# Substitutions in a nanobody designed against a PC4 family protein

The target was a transcriptional coactivator p15/PC4 family protein from *Robbsia andropogonis*.

Target sequence: MSAHIILDAEHRKTDRLRVSLTIYRRQPRLDVRLWYRDAAGEHKPTRMGVSLNLEQARDVAKALLAGVDAIEAAGAAQPE

Starting nanobody, numbered sequentially along the chain: QVQLQESGGGLVQPGGSLRLSCAASGSTSNIVGIGWYRQAPGKQREQVATILATGSTYYADSVKGRFTISRDNAKNTVYLQMNSLKPEDTAVYYCNAFIRISKNELTESWGQGTQVTVSS

Predicted complex (target, then binder):
Amino acid sequence: MSAHIILDAEHRKTDRLRVSLTIYRRQPRLDVRLWYRDAAGEHKPTRMGVSLNLEQARDVAKALLAGVDAIEAAGAAQPE
Amino acid sequence: QVQLQESGGGLVQPGGSLRLSCAASGSTSNIVGIGWYRQAPGKQREQVATILATGSTYYADSVKGRFTISRDNAKNTVYLQMNSLKPEDTAVYYCNAFIRISKNELTESWGQGTQVTVSS
């Protein structure tokens, strides 16, 4: 149940993208998940997300950065 | 084992300030992060701020710009500076630590809570 949210970003007007450090069966997990606001204004998790162990989280993070770097480098390398 | 003790709660007027402290004792070098949570009567407990051992911080939208989380490693204490307080900030505030107990295991520890009341 407990989570330490480390990213909470607007995804659309009614939902949020969260990255949270959580504990599952005494193991660290990095949870990446969409959250919505219910009728009472409370934030609730959706089923759209993944709970990653540390190795998976490291691999995913490296892949995400590599993708961003490639896109930015291509734009920066455009000659006049 | 890590024990947490909150302090600094109290009664304050709207617009006022309070500073909460979360003093940690025990195996404090194993703390991965500390979060501040709050729970008002009839509401779900919500995370207000996080500070990781690496120094990274997070704030809930409802408190951004008004609350600041910080750490004094010499005192093993995490602070929550609460400025521009509103009646909506009234709640019991808890600190929570995630503690590494082995290479691939975490556990958590909660403080007992401190009441913050913002009222004229």
């Amino acid at each position: 149940m407990s989570a330490h949210i480390i990213l909470d970003a607007e995804h659309r007007k009614t939902d949020r993208l969260r990255v949270s450090l959580t504990i599952y069966r005494r193991q660290p997990r990095l949870d990446v998940r969409l959250w919505y606001r219910d009728a009472a204004g409370e934030h609730k998790p959706t089923r759209m997300g993944v709970s990653l162990n540390l190795e998976q989280a490291r691999d995913v993070a490296k892949a995400l950065l590599a993708g961003v770097d490639a896109i930015e480098a291509a734009g920066a390398a455009q000659p006049e | 084992q890590v024990q947490l003790q909150e302090s600094g709660g109290g009664l304050v007027q709207p617009g006022g300030s309070l500073r909460l402290s979360c003093a940690a004792s025990g195996s404090t070098s194993n703390i991965v992060g500390i979060g501040w949570y709050r729970q008002a009567p009839g509401k779900q407990r919500e995370q207000v701020a996080t500070i990781l051992a690496t120094g990274s911080t997070y704030y809930a939208d409802s408190v951004k710009g008004r609350f600041t989380i910080s750490r004094d490693n010499a005192k093993n204490t995490v602070y929550l500076q609460m400025n521009s307080l509103k009646p909506e900030d009234t709640a019991v505030y808890y600190c929570n630590a995630f503690i590494r107990i082995s290479k691939n295991e975490l556990t958590e520890s909660w403080g007992q809570g401190t009441q913050v009341t913002v009222s004229s």

All structures and outcomes described here were computational predictions, and none was tested experimentally.

## 1. F98L+L106H

The predicted interface of F98L+L106H was far worse than that of the starting nanobody, which remained the working design. In the binder's CDR3, Phe98 had packed against target residues Ser2 to His4 and Leu21 to Ile23, while Leu106 had rested on target Ile23 and Pro28. The mutant could not be placed reliably. A smaller side chain at 98 or a more polar one at 106 could each have undermined this packing.

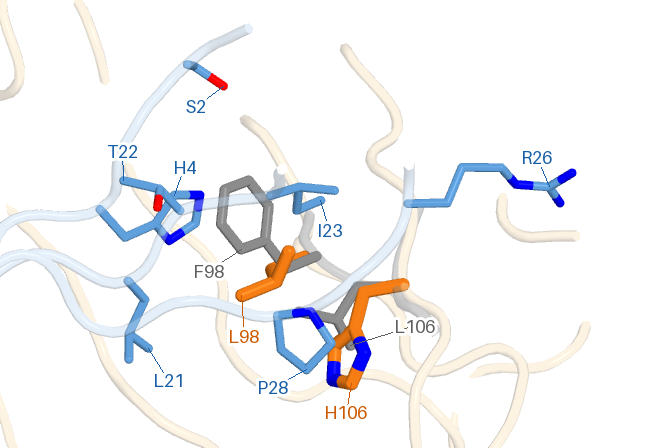
F98L+L106H near target His4, Leu21, Ile23 and Pro28, with old side chains in gray, new ones in orange and target residues in blue. Dashes in these pictures mark polar contacts in a single prediction; only those that persist from model to model count as bonds in the text.

## 2. G33H+I101Y

G33H+I101Y was predicted to render the binder far less potent than the working design. Gly33 in CDR1 and Ile101 in CDR3 had only grazed target His4 and Arg26, respectively, and their larger replacements packed against those residues. However, binder Thr50 lost its contacts with target His4 and Ile5, and binder Phe98 lost target Ser2. The added bulk may have displaced useful interactions, although neither substitution could be singled out.

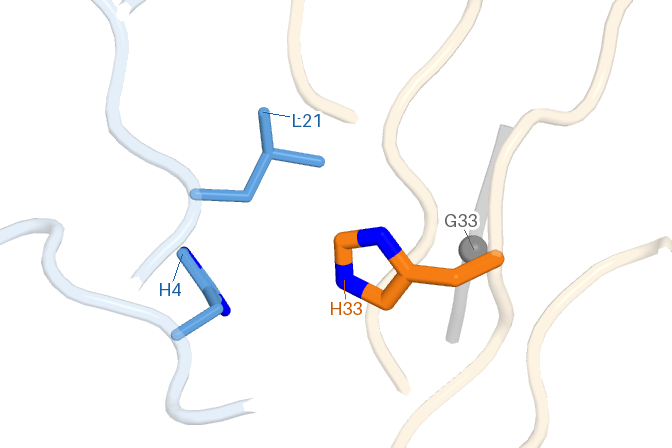
G33H beside target His4 and Leu21.

## 3. Y58F+F98N

Per the model, Y58F+F98N probably lowered affinity sharply. Tyr58 in CDR2 had lain against target Ile5, Ile6 and Asp8 and hydrogen-bonded to the last, whereas phenylalanine lacks a hydroxyl to donate. Asparagine at binder position 98 put a small polar amide where an aromatic ring had covered target Leu21 and Ile23. No dependable binding arrangement emerged, and the two costs could not be separated.

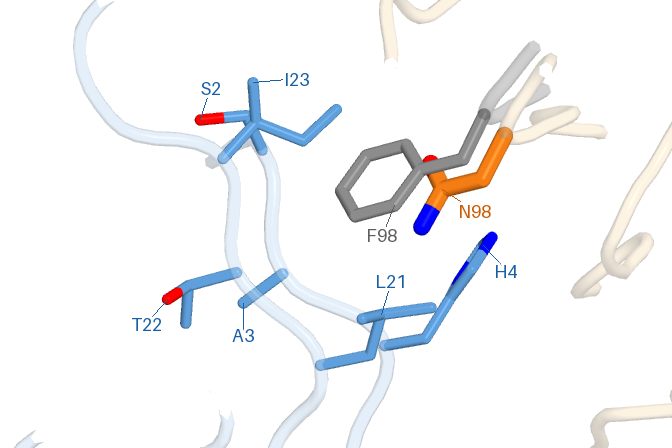
F98N with target Ser2 to His4 and Leu21 to Ile23.

## 4. F98Y+E108I

The modelled interface of F98Y+E108I was much poorer than that of the working design. Tyrosine preserved the ring at binder position 98 but added a hydroxyl, and isoleucine could not supply the side-chain chemistry of Glu108, a CDR3 residue that had hydrogen-bonded to target Ser2. Either change might have been disruptive, but the mutant's position on the target was too uncertain to tell.

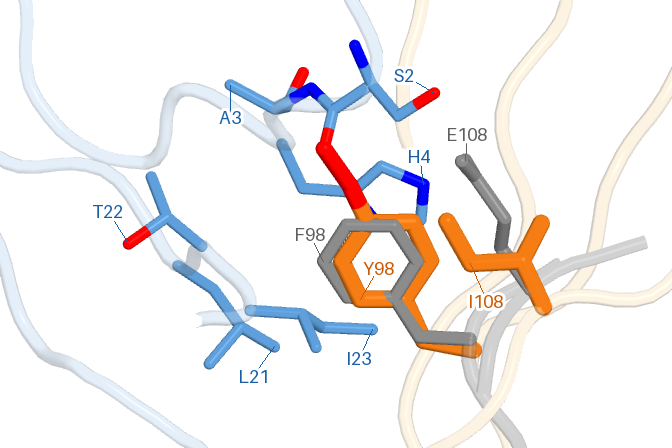
F98Y+E108I with target Ser2 to His4 and Leu21 to Ile23.

## 5. G33A+I34T

G33A+I34T was expected to make the binder more potent, and this CDR1 mutant became the working design. Ala33 packed against target His4, which glycine had scarcely reached, while Thr34 stayed as marginal to it as isoleucine had been. Binder Thr50 exchanged its hydrogen bond to the target Ile5 backbone for one to His4. The new methyl group plausibly filled a small gap, though a contribution from Thr34 could not be excluded.

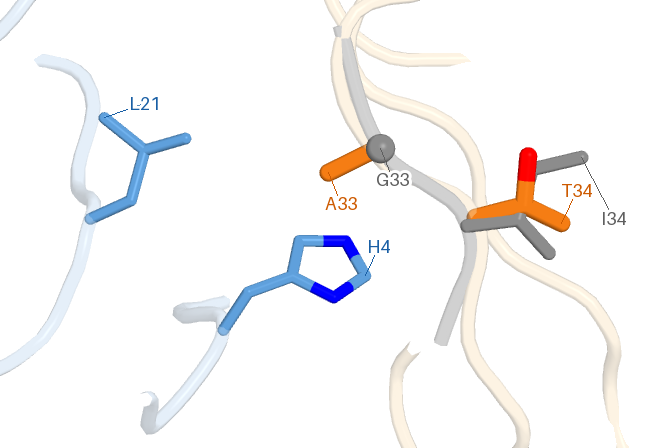
G33A+I34T beside target His4 and Leu21.

## 6. A33Y+L52G

According to the model, A33Y+L52G probably caused a large drop in affinity. Binder Tyr33 extended beyond target His4 to Ile6 and Leu21, but Gly52 in CDR2 gave up the leucine's packing on target Ile6 and made no consistent contact. The hydrogen bond from binder Thr50 to target His4 also disappeared. A large ring from CDR1 apparently could not stand in for the missing CDR2 side chain, or was itself an obstacle.

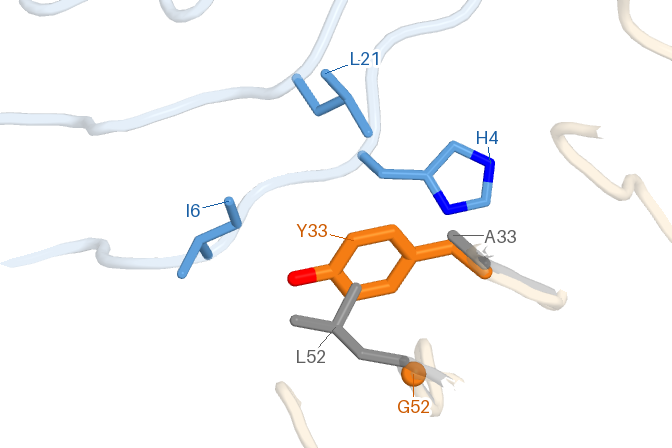
A33Y+L52G with target His4, Ile6 and Leu21.

## 7. L52F+F98W

The computed interface of L52F+F98W was likely worse than that of the working design. Binder Phe52 retained the leucine's contact with target Ile6 and added His4, while binder Trp98 touched the same target residues as Phe98. Framework Tyr37 even gained a hydrogen bond to target His4. The contacts therefore did not explain the decline.

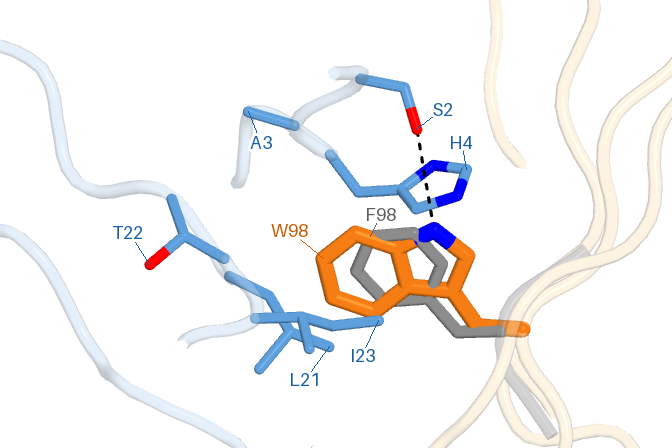
F98W with target Ser2 to His4 and Leu21 to Ile23.

## 8. A33S

A33S was predicted to leave the binder about as potent as the working design, and Ala33 was kept. Serine preserved the packing against target His4 and added a hydrogen bond to it, while binder Thr50 shifted its own bond from His4 to the target Ile5 backbone. Serine's small size seemed to suit the site, but the rearranged polar contacts brought no evident benefit.

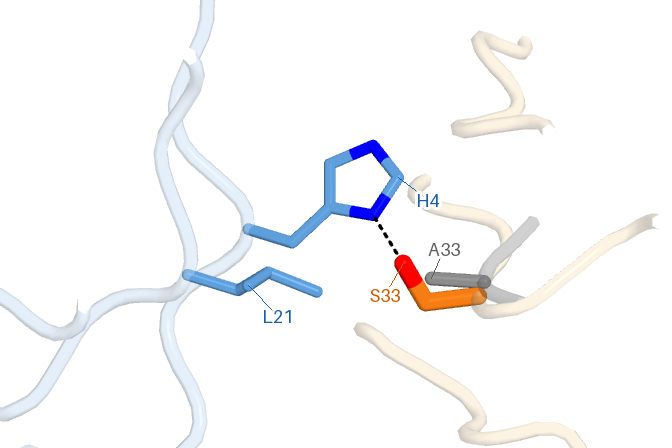
A33S beside target His4 and Leu21.

## 9. L52F+F98G

Per the model, L52F+F98G probably reduced affinity severely. The mutant enlarged the CDR2 side chain over target Ile6 and removed the CDR3 ring that had bridged the target's N-terminus and its Leu21 to Ile23 strand. It found no convincing placement. Glycine would leave a cavity and loosen the loop, making it the likelier cause on chemical grounds, although this pair alone could not establish that.

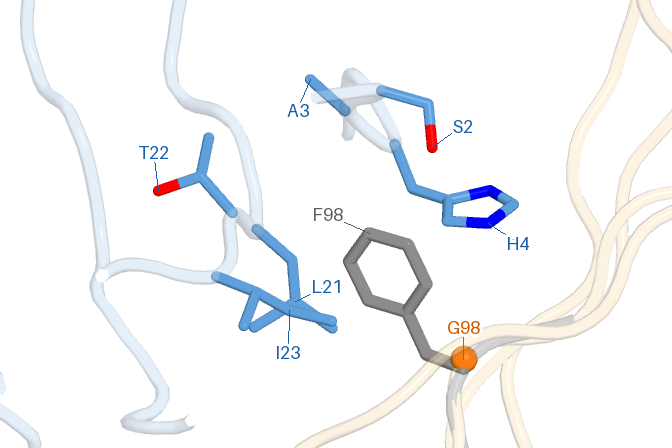
F98G, laid onto the earlier design's pose, with target Ser2 to His4 and Leu21 to Ile23.

## 10. A33T

The predicted interface of A33T was likely worse than that of the working design. Like serine, binder Thr33 both packed against and hydrogen-bonded to target His4, and binder Thr50 again lost its bond to that residue. Because serine had been tolerated with the same exchange, the more plausible difficulty was threonine's extra, branching methyl group in a confined space.

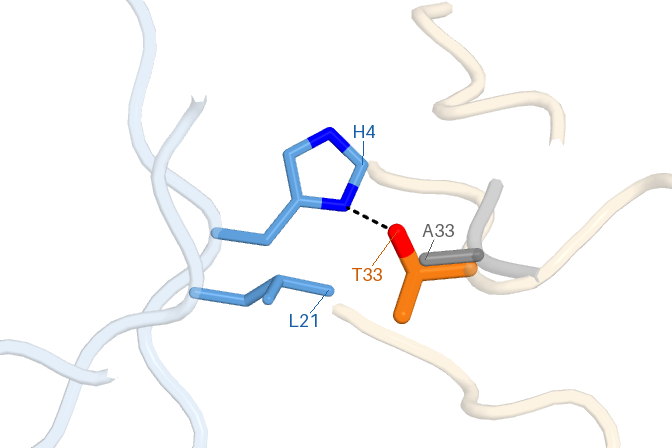
A33T beside target His4 and Leu21.

## 11. N104D

N104D was expected to leave potency essentially unchanged and was not carried forward. Both asparagine and aspartate at this CDR3 position only brushed target Arg26, Gln27 and Pro28. A negative charge near an arginine can be useful, but no salt bridge formed here, and the side chain was probably too peripheral to matter.

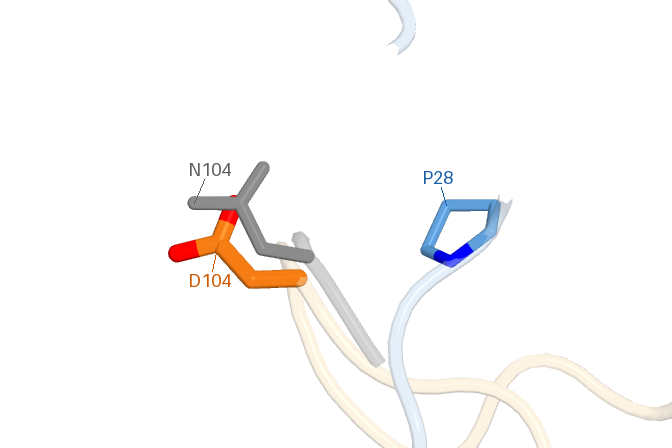
N104D near target Pro28.

## 12. T50A+N96G

The model indicated that T50A+N96G probably lowered affinity. Thr50 in CDR2 and Asn96 in CDR3 had both hydrogen-bonded to target His4, whereas alanine and glycine hardly reached it. Binder Tyr37 picked up a bond to the histidine, apparently without making up the difference. This suggested that at least one of the original polar side chains was useful, without showing which.

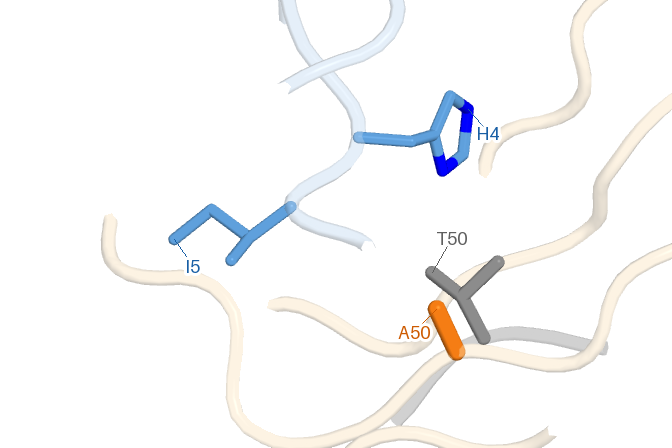
T50A beside target His4 and Ile5.

## 13. Y58F+L106H

The modelled interface of Y58F+L106H was far worse than that of the working design. Binder Phe58 kept target Ile6 but lost Ile5 and Asp8, including the hydrogen bond. Binder His106 retained the leucine's packing on target Ile23 and Pro28 and its backbone bond to target Arg26. The diminished CDR2 contacts, a polar ring on a nonpolar patch, or both could have been responsible.

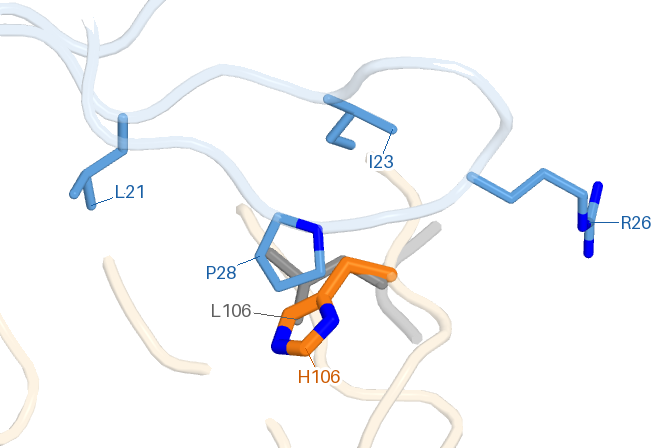
L106H with target Leu21, Ile23, Arg26 and Pro28.

## 14. L52F

L52F was predicted to render the binder more potent, and it joined G33A+I34T in the working design. Whereas Leu52 had packed only against target Ile6, the phenylalanine spanned Ile6 and His4, and framework Gln47 gained a hydrogen bond to the target Ala3 backbone. The broader ring probably covered this face of the strand more fully. In retrospect, this pointed to tryptophan and glycine at binder position 98 as the liabilities in mutants 7 and 9.

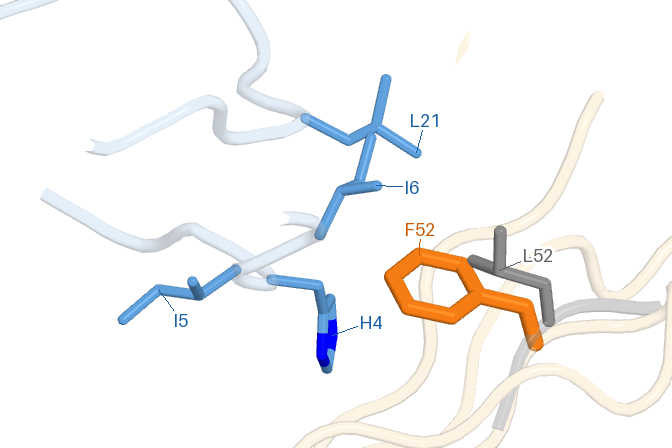
L52F with target His4, Ile5, Ile6 and Leu21.

## 15. T50S

Per the model, T50S probably did not alter affinity appreciably, and Thr50 was retained. Serine reproduced both the hydrogen bond and the packing that this CDR2 threonine had made with target His4. The methyl group thus appeared dispensable when the hydroxyl remained.

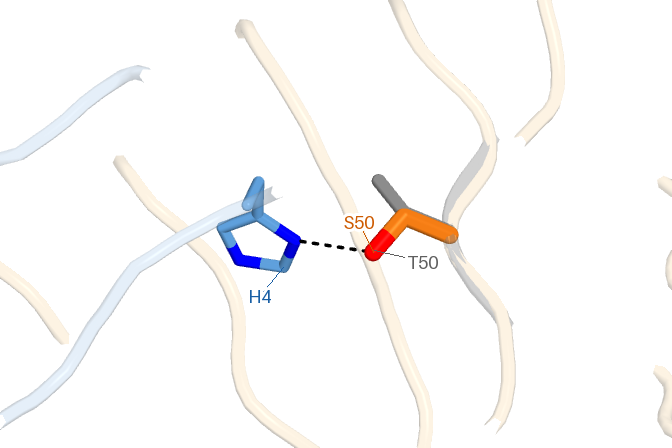
T50S beside target His4.

## 16. L106R

The computed interface of L106R was far worse than that of the working design. Binder Arg106 still lay against target Ile23 and Pro28 and kept the backbone bond to target Arg26, although binder Gln47 lost its bond to target Ala3. The local contacts thus explained little. A charged group may have been costly on this nonpolar patch, particularly near the target's own arginine.

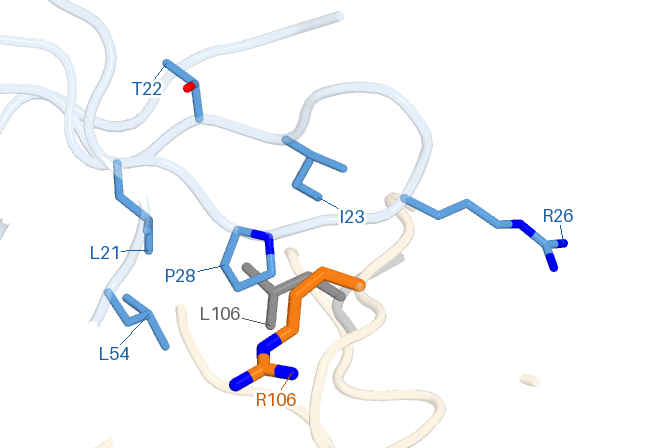
L106R with target Leu21 to Ile23, Arg26, Pro28 and Leu54.

## 17. N96H+L106E

N96H+L106E was expected to make the binder much less potent than the working design. A bulkier histidine replaced binder Asn96, a hydrogen-bond partner of target His4, and a carboxylate replaced the leucine over target Ile23 and Pro28. The mutant could not be positioned with any assurance. Together with L106R, this was consistent with position 106 disfavoring either charge, although His96 may have contributed.

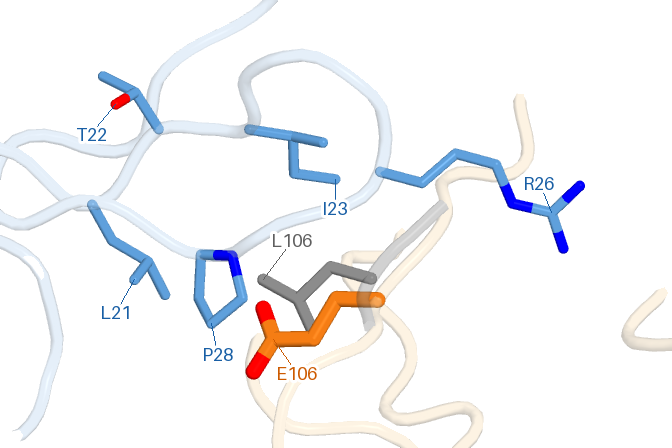
L106E with target Leu21 to Ile23, Arg26 and Pro28.

## 18. G35F

According to the model, G35F probably lowered affinity greatly. Gly35 in CDR1 had made only glancing contact with target His4, and phenylalanine packed directly against it. Binder Tyr37 also engaged the histidine, but binder Ala33 lost it, and framework Gln44 and Gln47 lost backbone hydrogen bonds involving target Glu42 and Ala3, respectively. The ring seemingly crowded an occupied site and shifted the surrounding interface.

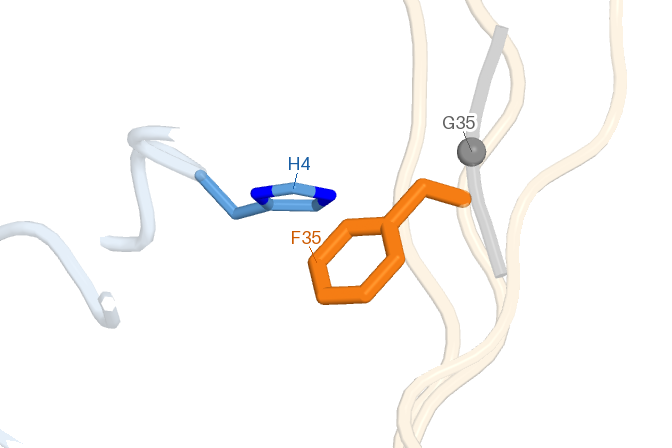
G35F beside target His4.

## The final design and what the predictions favored

The best design was mutant 14, which carried G33A+I34T+L52F. It was predicted to bind far better than the starting nanobody, with moderate confidence in the modelled interface.

Final sequence: QVQLQESGGGLVQPGGSLRLSCAASGSTSNIVATGWYRQAPGKQREQVATIFATGSTYYADSVKGRFTISRDNAKNTVYLQMNSLKPEDTAVYYCNAFIRISKNELTESWGQGTQVTVSS

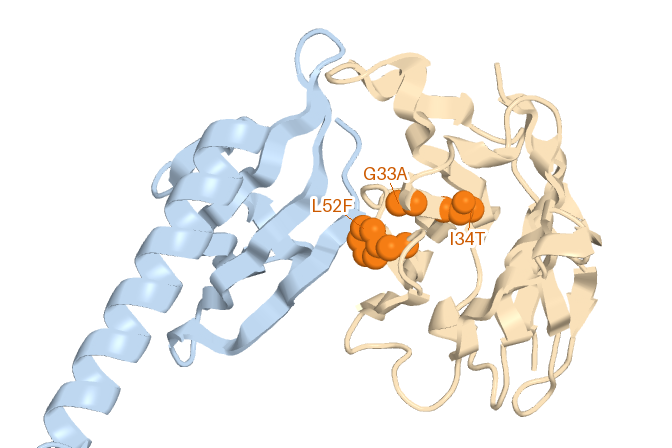
The whole final complex, with the target in pale blue, the binder in pale orange and the side chains of G33A+I34T+L52F as orange spheres.

The predictions favored a binder that enclosed target His4 without crowding it. On the binder, this meant alanine or serine at 33, a small hydroxyl-bearing residue at 50, glycine rather than phenylalanine at 35, and phenylalanine at 52 to span target His4 and Ile6. Binder Asn96 supplied a further hydrogen bond to the histidine, but neither it nor Thr34 was tested alone.

In CDR3, the predictions favored Phe98 across the target's N-terminus and Leu21 to Ile23, and nonpolar Leu106 over target Ile23 and Pro28. Every mutant altering either fared worse, although most carried a second substitution. Around this core, binder Tyr37, Gln47, Tyr58 and Glu108 held the target's N-terminal segment, binder Gln44 engaged target Glu42 to Lys44, and binder Asp61 formed a salt bridge with target Arg16.

The changes to avoid, on this computed evidence, were replacement of Phe98, charge at 106, branching or bulk at 33, and a large ring at 35. Extra contacts with target His4 were not enough in themselves, since several mutants gained them while their predicted binding declined.